User: The target is vacuolar protein-sorting-associated protein 25 from Ochrophyta: MSSTFQFPEFYSFPPFFTVQPNITTREKQMALWRELILSYHTSKKIKTLVVHDCPLWKNSAIRRELSHDDVKTVIADFVKSGHGEWEDDTHTRCRILWRKPEQLASDIYTWAETNGYINNVCTVYELHSGEDVDGMSFDGCDEELLRRALAILEDQGKCTMFKGETSSEDGIKFF

The starting minibinder is: MSELDKFILDTAENHAQMIAEGQYDPGEDPDENDYSSPHYISPAGQLKATLAFIEERKAKEAAQ

Predicted structure:
């Protein structure tokens, strides 16, 4: 299990730790923070960002740290982008969506078309861990996120879900 | 040009402009060289840090 994450070059750039006053510059800055948050948490397999405990806000090597207000700005942008969700109204814990549910939904449906599952049934287990999904974006992803992607497809009329004996045995019919 | 390249260039330009326009925040960073305040760097400090970062990148490129 790797404990080392390769920080990008911009993590050593001291102004990165001060939210920039110019709006267009700030937008670029927020995109870089978003990239860092996603890559770090994806690499570590961490599903929840605990705002107060997140190690990314401080880089001791350059003696820089986001202020509390700047942390709030960075996380608000991350949630607004659709890559994070507050777990409750306290805004202390943020669920990391390693990939947007809409993108996963598109990937799943393309897979179903490619592998002959249109008008056929598979299980949630087969989508999550099956032999036919090796290398797909949804292979081994968080089950809650997978189910959100399937709900998007169901709302679009592209699948219907059926209860199985266990949650992993739930069935999905693609259209 | 990469998104990082754009960020670095914009940061330098914006802080140079703020200094030229007389903008500063004297109450939050008493010394641009004082690293005891990790949360904030003045516009002058940010420009200085940005230029140093650019020079370090140039030095690395020249050494390859």
């Amino acid at each position: 299990m790797s404990s080392t994450f390769q920080f990008p070059e911009f993590y050593s750039f001291p102004p990165f730790f001060t939210v920039q006053p110019n709006i267009t510059t700030r937008e670029k800055q927020m995109a870089l923070w978003r990239e860092l948050i996603l890559s770090y948490h994806t690499s570590k397999k961490i599903k929840t960002l605990v705002v107060h405990d997140c190690p990314l806000w401080k880089n001791s090597a350059i003696r820089r740290e986001l202020s509390h207000d700047d942390v709030k700005t960075v996380i608000a942008d991350f949630v607004k982008s659709g890559h994070g969700e507050w777990e409750d109204d306290t805004h202390t814990r943020c669920r990391i969506l390693w990939r947007k549910p809409e993108q996963l939904a598109s990937d799943i449906y393309t897979w179903a078309e490619t592998n002959g599952y249109i008008n056929n049934v598979c299980t949630v287990y087969e989508l999550h861990s099956g032999e036919d999904v090796d290398g797909m974006s949804f292979d081994g992803c968080d089950e809650e996120l997978l189910r959100r992607a399937l709900a998007i497809l169901e709302d679009q009329g592209k699948c219907t879900m059926f209860k199985g004996e266990t949650s992993s045995e739930d069935g999905i019919k693609f259209f | 040009m990469s998104e990082l390249d754009k960020f670095i260039l914009d940061t330098a330009e914006n802080h140079a402009q703020m200094i030229a326009e007389g903008q500063y925040d004297p109450g939050e960073d008493p010394d641009e060289n004082d690293y005891s305040s990790p949360h904030y760097i003045s516009p002058a400090g940010q420009l200085k840090a940005t230029l140093a970062f650019i020079e370090e990148r140039k030095a690395k490129e020249a050494a390859q």

Where do they meet?

Model: The binder's two helices cover a hydrophobic patch around target F13, P15 and F16, bordered by E9, Q20, T25 and K28. Its connecting loop lies near target R63 and R64. All structures and binding effects here are computed predictions, not experimental findings. Each variant is compared with the template, the best design so far.

User: What does T to K at position 11 of the binder do?

Model: Predicted affinity decreases sharply. T11, in the first helix, rests against target F13 and P15, whereas the lysine variant has no reliable pose. A long, charged side chain probably cannot fit this nonpolar spot.

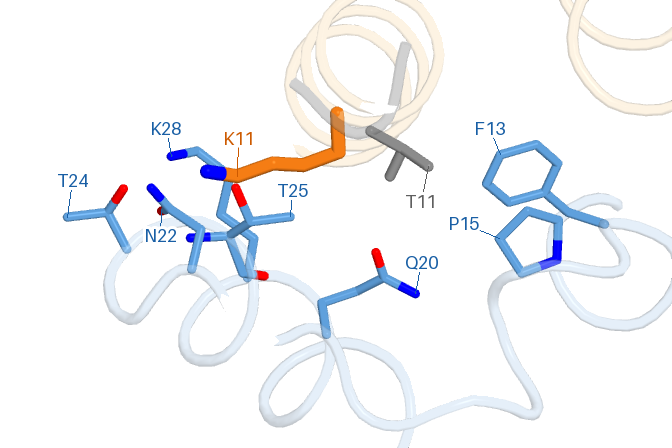
T to K at position 11, with the old side chain gray, the new one orange and target residues, including F13 and P15, blue. Throughout, dashed lines are the polar contacts of just the one model drawn; the discussion ignores those that don't recur across predictions.

User: And N to D at position 14?

Model: Predicted affinity increases, and this variant becomes the template. Both side chains, on the first helix, touch target N22 and hydrogen-bond to T25, but charged aspartate may accept that bond more strongly. Elsewhere, binder I41 reaches target P14, while binder M18 leaves target P21.

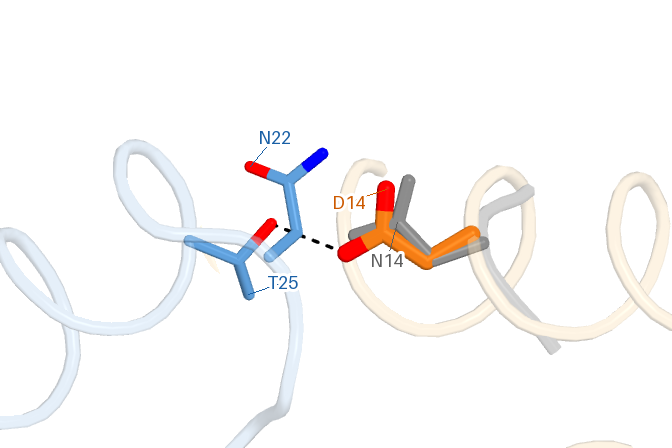
N to D at position 14, beside target N22 and T25.

User: What about R to Y at position 57?

Model: There is a large decrease in predicted affinity. R57, in the second helix, forms a salt bridge with target E9, and with tyrosine the binder cannot be placed confidently. Losing the charge pair is a likely cause.

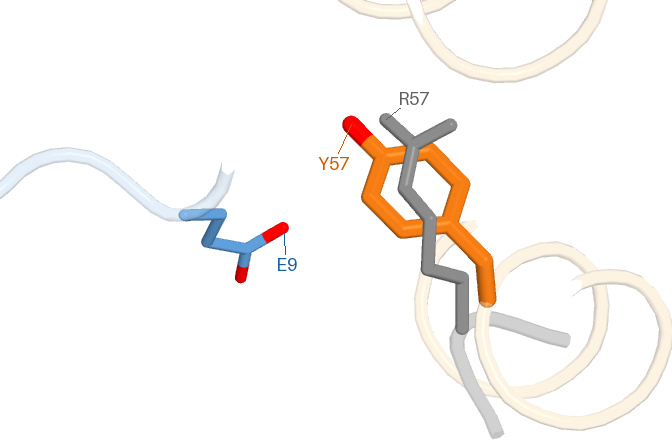
R to Y at position 57, with target E9.

User: How does L to K at position 4 fare?

Model: Predicted affinity decreases steeply. Early in the first helix, L4 lies against target E9 and F10. Lysine yields no dependable pose despite the nearby glutamate, suggesting that hydrophobic contact matters more here than charge.

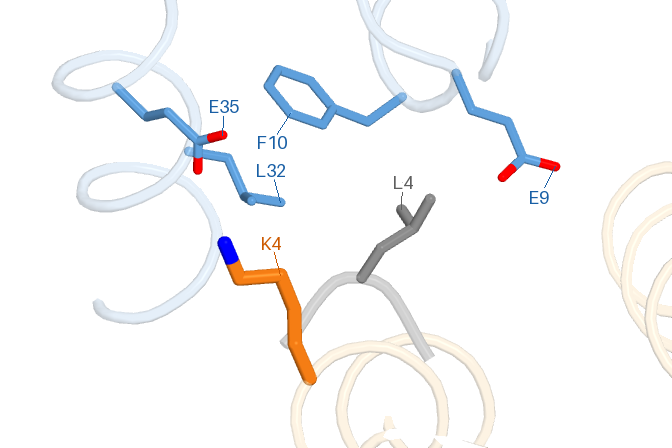
L to K at position 4, near target E9, F10 and L32.

User: What happens with D to Y at position 10?

Model: It greatly decreases predicted affinity. In the first helix, D10 touches target T25 and forms a salt bridge with K28. Tyrosine meets target Q20 instead, in a shifted pose that takes binder L4 away from target E9 and F10. The ring may be too bulky for the original arrangement.

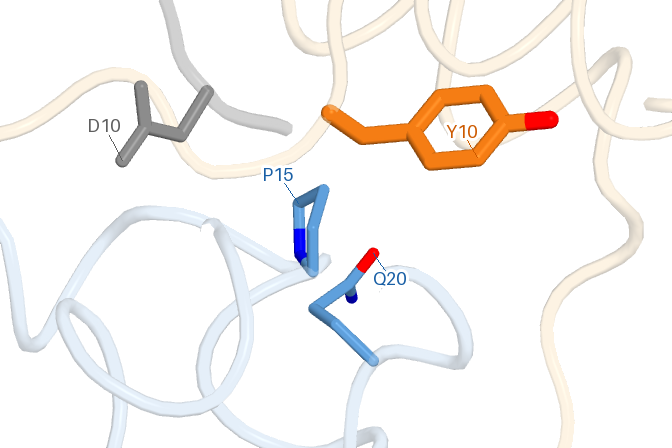
D to Y at position 10, with target P15 and Q20.

User: And I to K at position 41, in the loop?

Model: Predicted affinity increases, so K41 joins D14 in the template. Isoleucine contacts target P14 and R64, while lysine meets target T18. Binder E32 gains a salt bridge to target R63 and binder M18 returns to target P21, though binder P38 loses its backbone hydrogen bonds. The loop may settle better with a polar residue, but no single contact explains the gain.

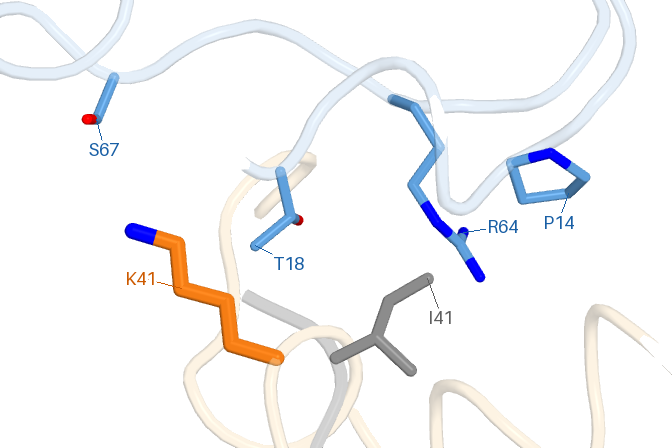
I to K at position 41, among target P14, T18 and R64.

User: What about K to E at position 6?

Model: Predicted affinity is essentially unchanged, and K6 stays. Either residue on the first helix touches target K28, and glutamate adds a salt bridge. The bridge from binder E32 to target R63 disappears, however, perhaps offsetting it.

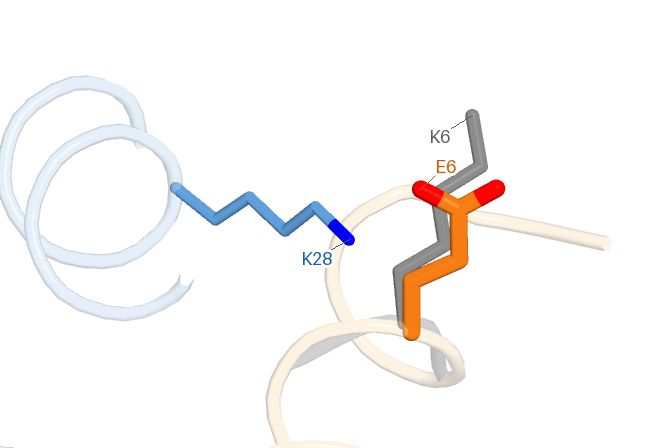
K to E at position 6, beside target K28.

User: What does F to Y at position 53 do?

Model: Predicted affinity holds steady, so the template keeps F53. This second-helix ring lies against target E9, S12 and F13. Tyrosine still meets S12 and F13 and hydrogen-bonds to the E9 backbone, with no evident benefit from its hydroxyl.

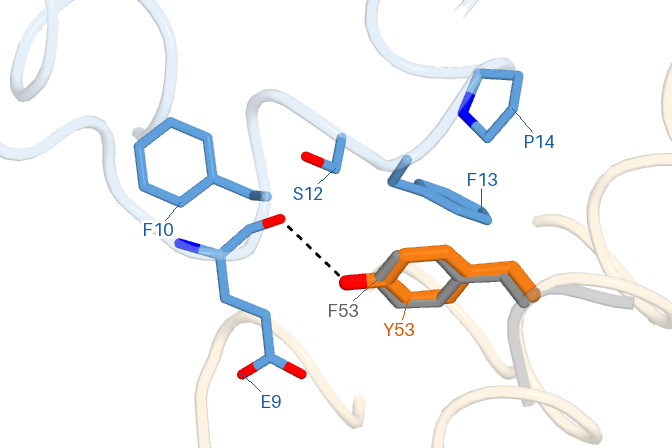
F to Y at position 53, with target E9, S12 and F13.

User: And T to I at position 50?

Model: Little changes in predicted affinity, and T50 remains. Threonine, in the second helix, touches target F13. Isoleucine also reaches target P15, but binder T11 loses its contact with that proline, so the packing may simply be redistributed.

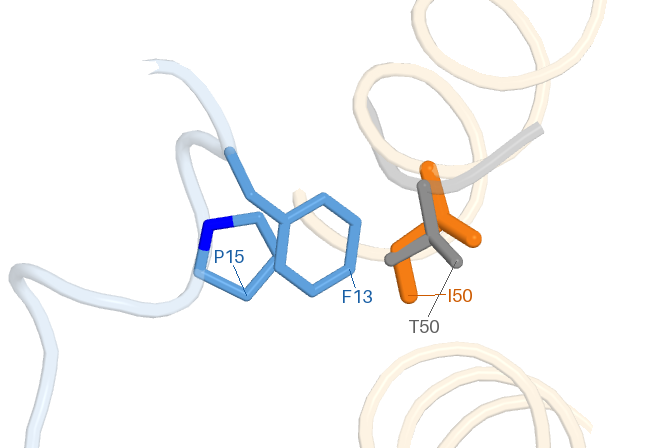
T to I at position 50, by target F13 and P15.

User: How about E to K at position 32?

Model: Predicted affinity stays about level, and the mutation is not kept. From the loop, E32 makes a salt bridge and a backbone hydrogen bond with target R63, which lysine only grazes. That pairing may contribute little, or a new backbone hydrogen bond between binder Y35 and target E65 may compensate.

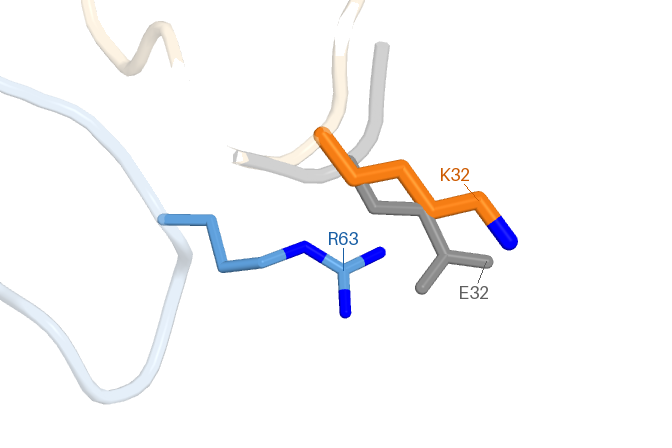
E to K at position 32, near target R63.

User: What follows from D to H at position 10?

Model: No clear change in predicted affinity follows, so D10 stays. Histidine gives up the salt bridge but still lies against target T25 and K28. Its ring, smaller than tyrosine's, apparently fits.

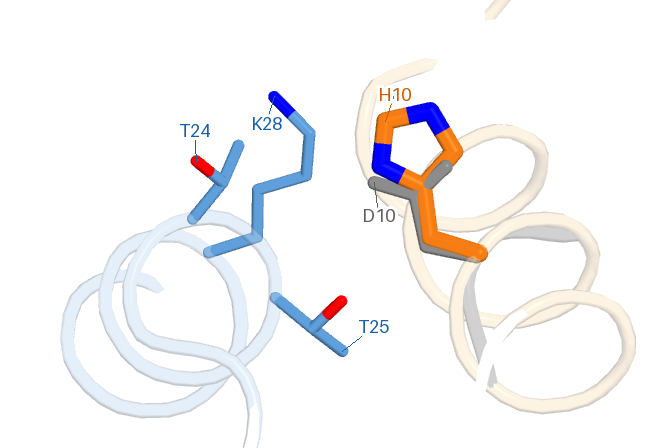
D to H at position 10, with target T24, T25 and K28.

User: And T to V at position 50?

Model: The variant roughly matches the template in predicted affinity and is not adopted. Valine resembles threonine in shape and likewise touches target F13, suggesting that the hydroxyl is dispensable.

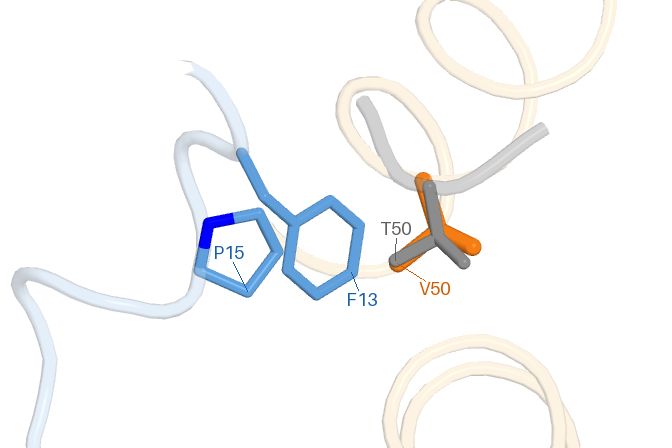
T to V at position 50, beside target F13 and P15.

User: What about D to Q at position 10?

Model: Predicted affinity is about the same, leaving D10 in place. Glutamine keeps the contact with target T25 without bridging to K28. Together with histidine, this suggests that tyrosine's problem is its bulk more than the missing charge.

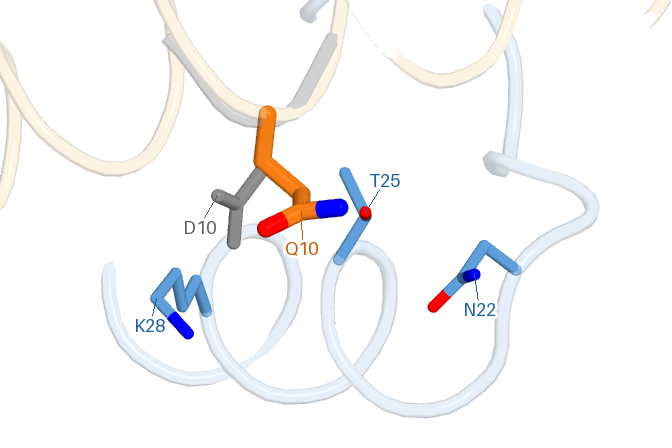
D to Q at position 10, near target N22, T25 and K28.

User: How does F to K at position 53 fare?

Model: Predicted affinity decreases. Lysine still touches target E9 and F13 and adds a salt bridge to E9, but loses target S12. The charge pair seems a poor substitute for a broad, flat ring.

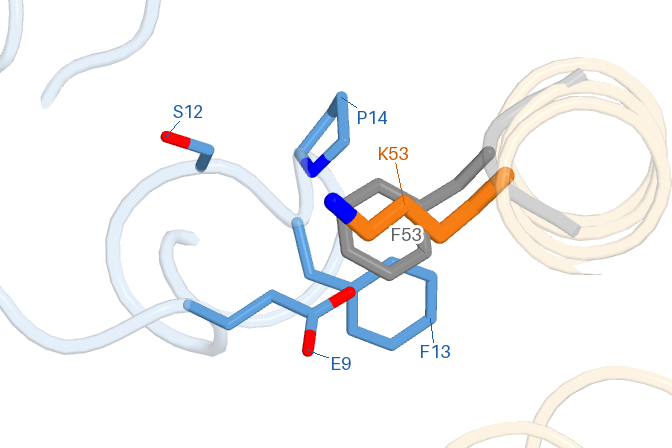
F to K at position 53, with target E9, S12 and F13.

User: And F to L at position 53?

Model: This brings a large decrease in predicted affinity. Leucine retains target F13 but loses E9 and S12. Hydrophobicity alone appears insufficient: phenylalanine and tyrosine span this surface, lysine covers part of it, and leucine covers the least.

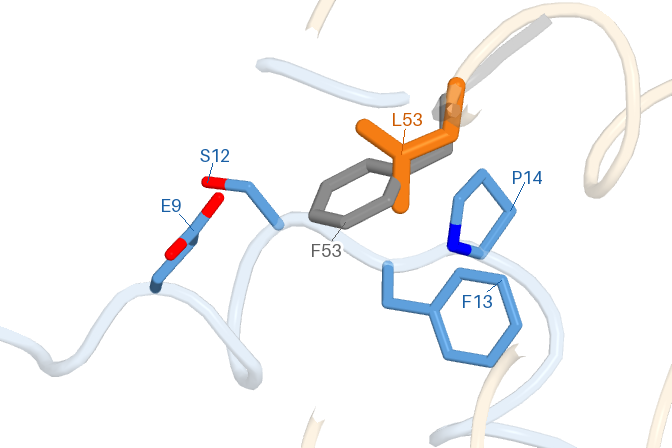
F to L at position 53, facing target E9, S12 and F13.

User: What does F to N at position 7 do?

Model: Predicted affinity decreases dramatically. From the first helix, F7 nestles among target F13, F16, Q20, T25, Q29 and L32. Asparagine leaves the pose uncertain, probably because a small polar group cannot fill this partly hydrophobic pocket.

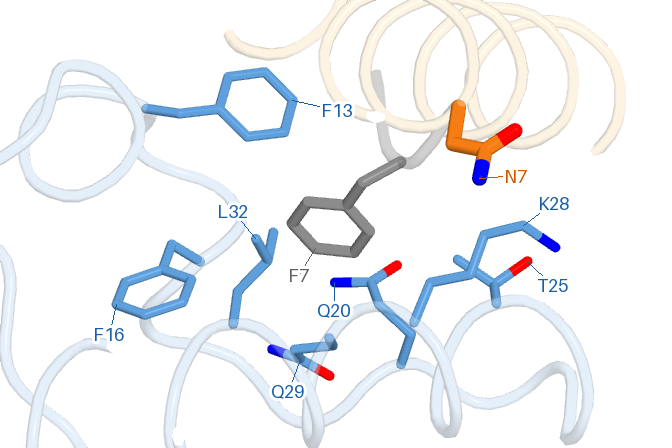
F to N at position 7, among target F13, F16, Q29 and L32.

User: And E to L at position 3?

Model: Predicted affinity increases, and L3 enters the template. Glutamate, near the start of the first helix, only brushes target K28 and L32, whereas leucine packs against both. Binder F7 also regains contact with target K28. Leucine plausibly extends the hydrophobic interface over target L32 and the carbon chain of K28, outweighing some lost loop contacts.

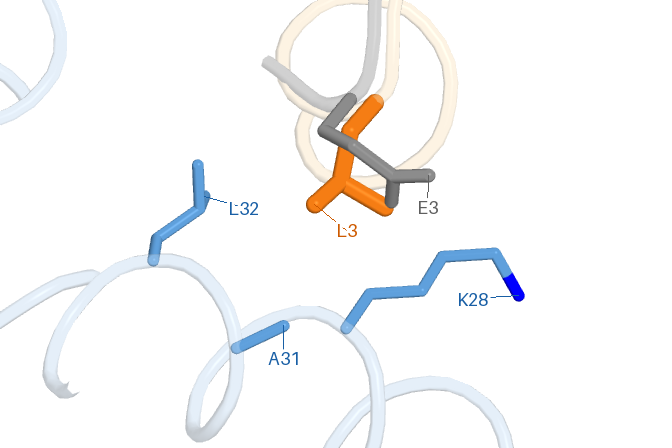
E to L at position 3, with target K28, A31 and L32.

User: Which design ranks best overall?

Model: The one combining L3, D14 and K41, whose predicted affinity is far above the start's and whose interface is modelled with confidence: MSLLDKFILDTAEDHAQMIAEGQYDPGEDPDENDYSSPHYKSPAGQLKATLAFIEERKAKEAAQ

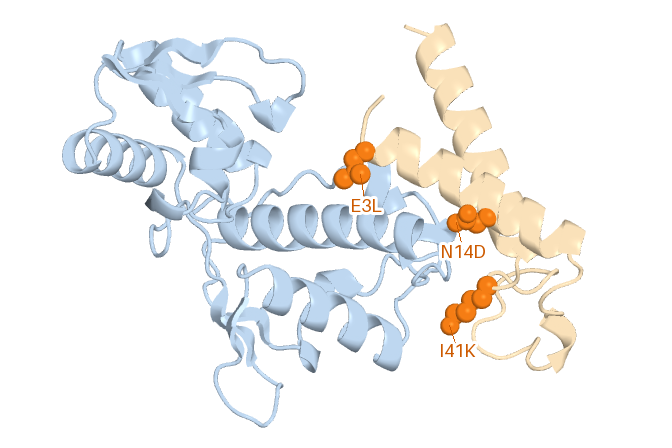
The final complex, with the target pale blue, the binder pale orange and side chains that differ from the start as orange spheres.

User: What does this target want from a binder?

Model: The predictions favor a hydrophobic face on the binder's first helix: phenylalanine at 7 in the pocket by target F13 and F16, leucine at 4 against target F10, and leucine at 3 against target K28 and L32. Further along, they favor compact threonine at 11 and aspartate at 14 to hydrogen-bond with target T25.

On the second helix, they favor phenylalanine or tyrosine at 53 and arginine at 57 opposite target E9. In the loop, lysine is preferred to isoleucine at 41. Binder positions 6 and 32 tolerate charge reversal, 50 accepts threonine, valine or isoleucine, and 10 accepts aspartate, histidine or glutamine.

The predictions argue against lysine at 4 or 11, asparagine at 7, tyrosine at 10 or 57, and giving up the aromatic ring at 53, even in exchange for a salt bridge.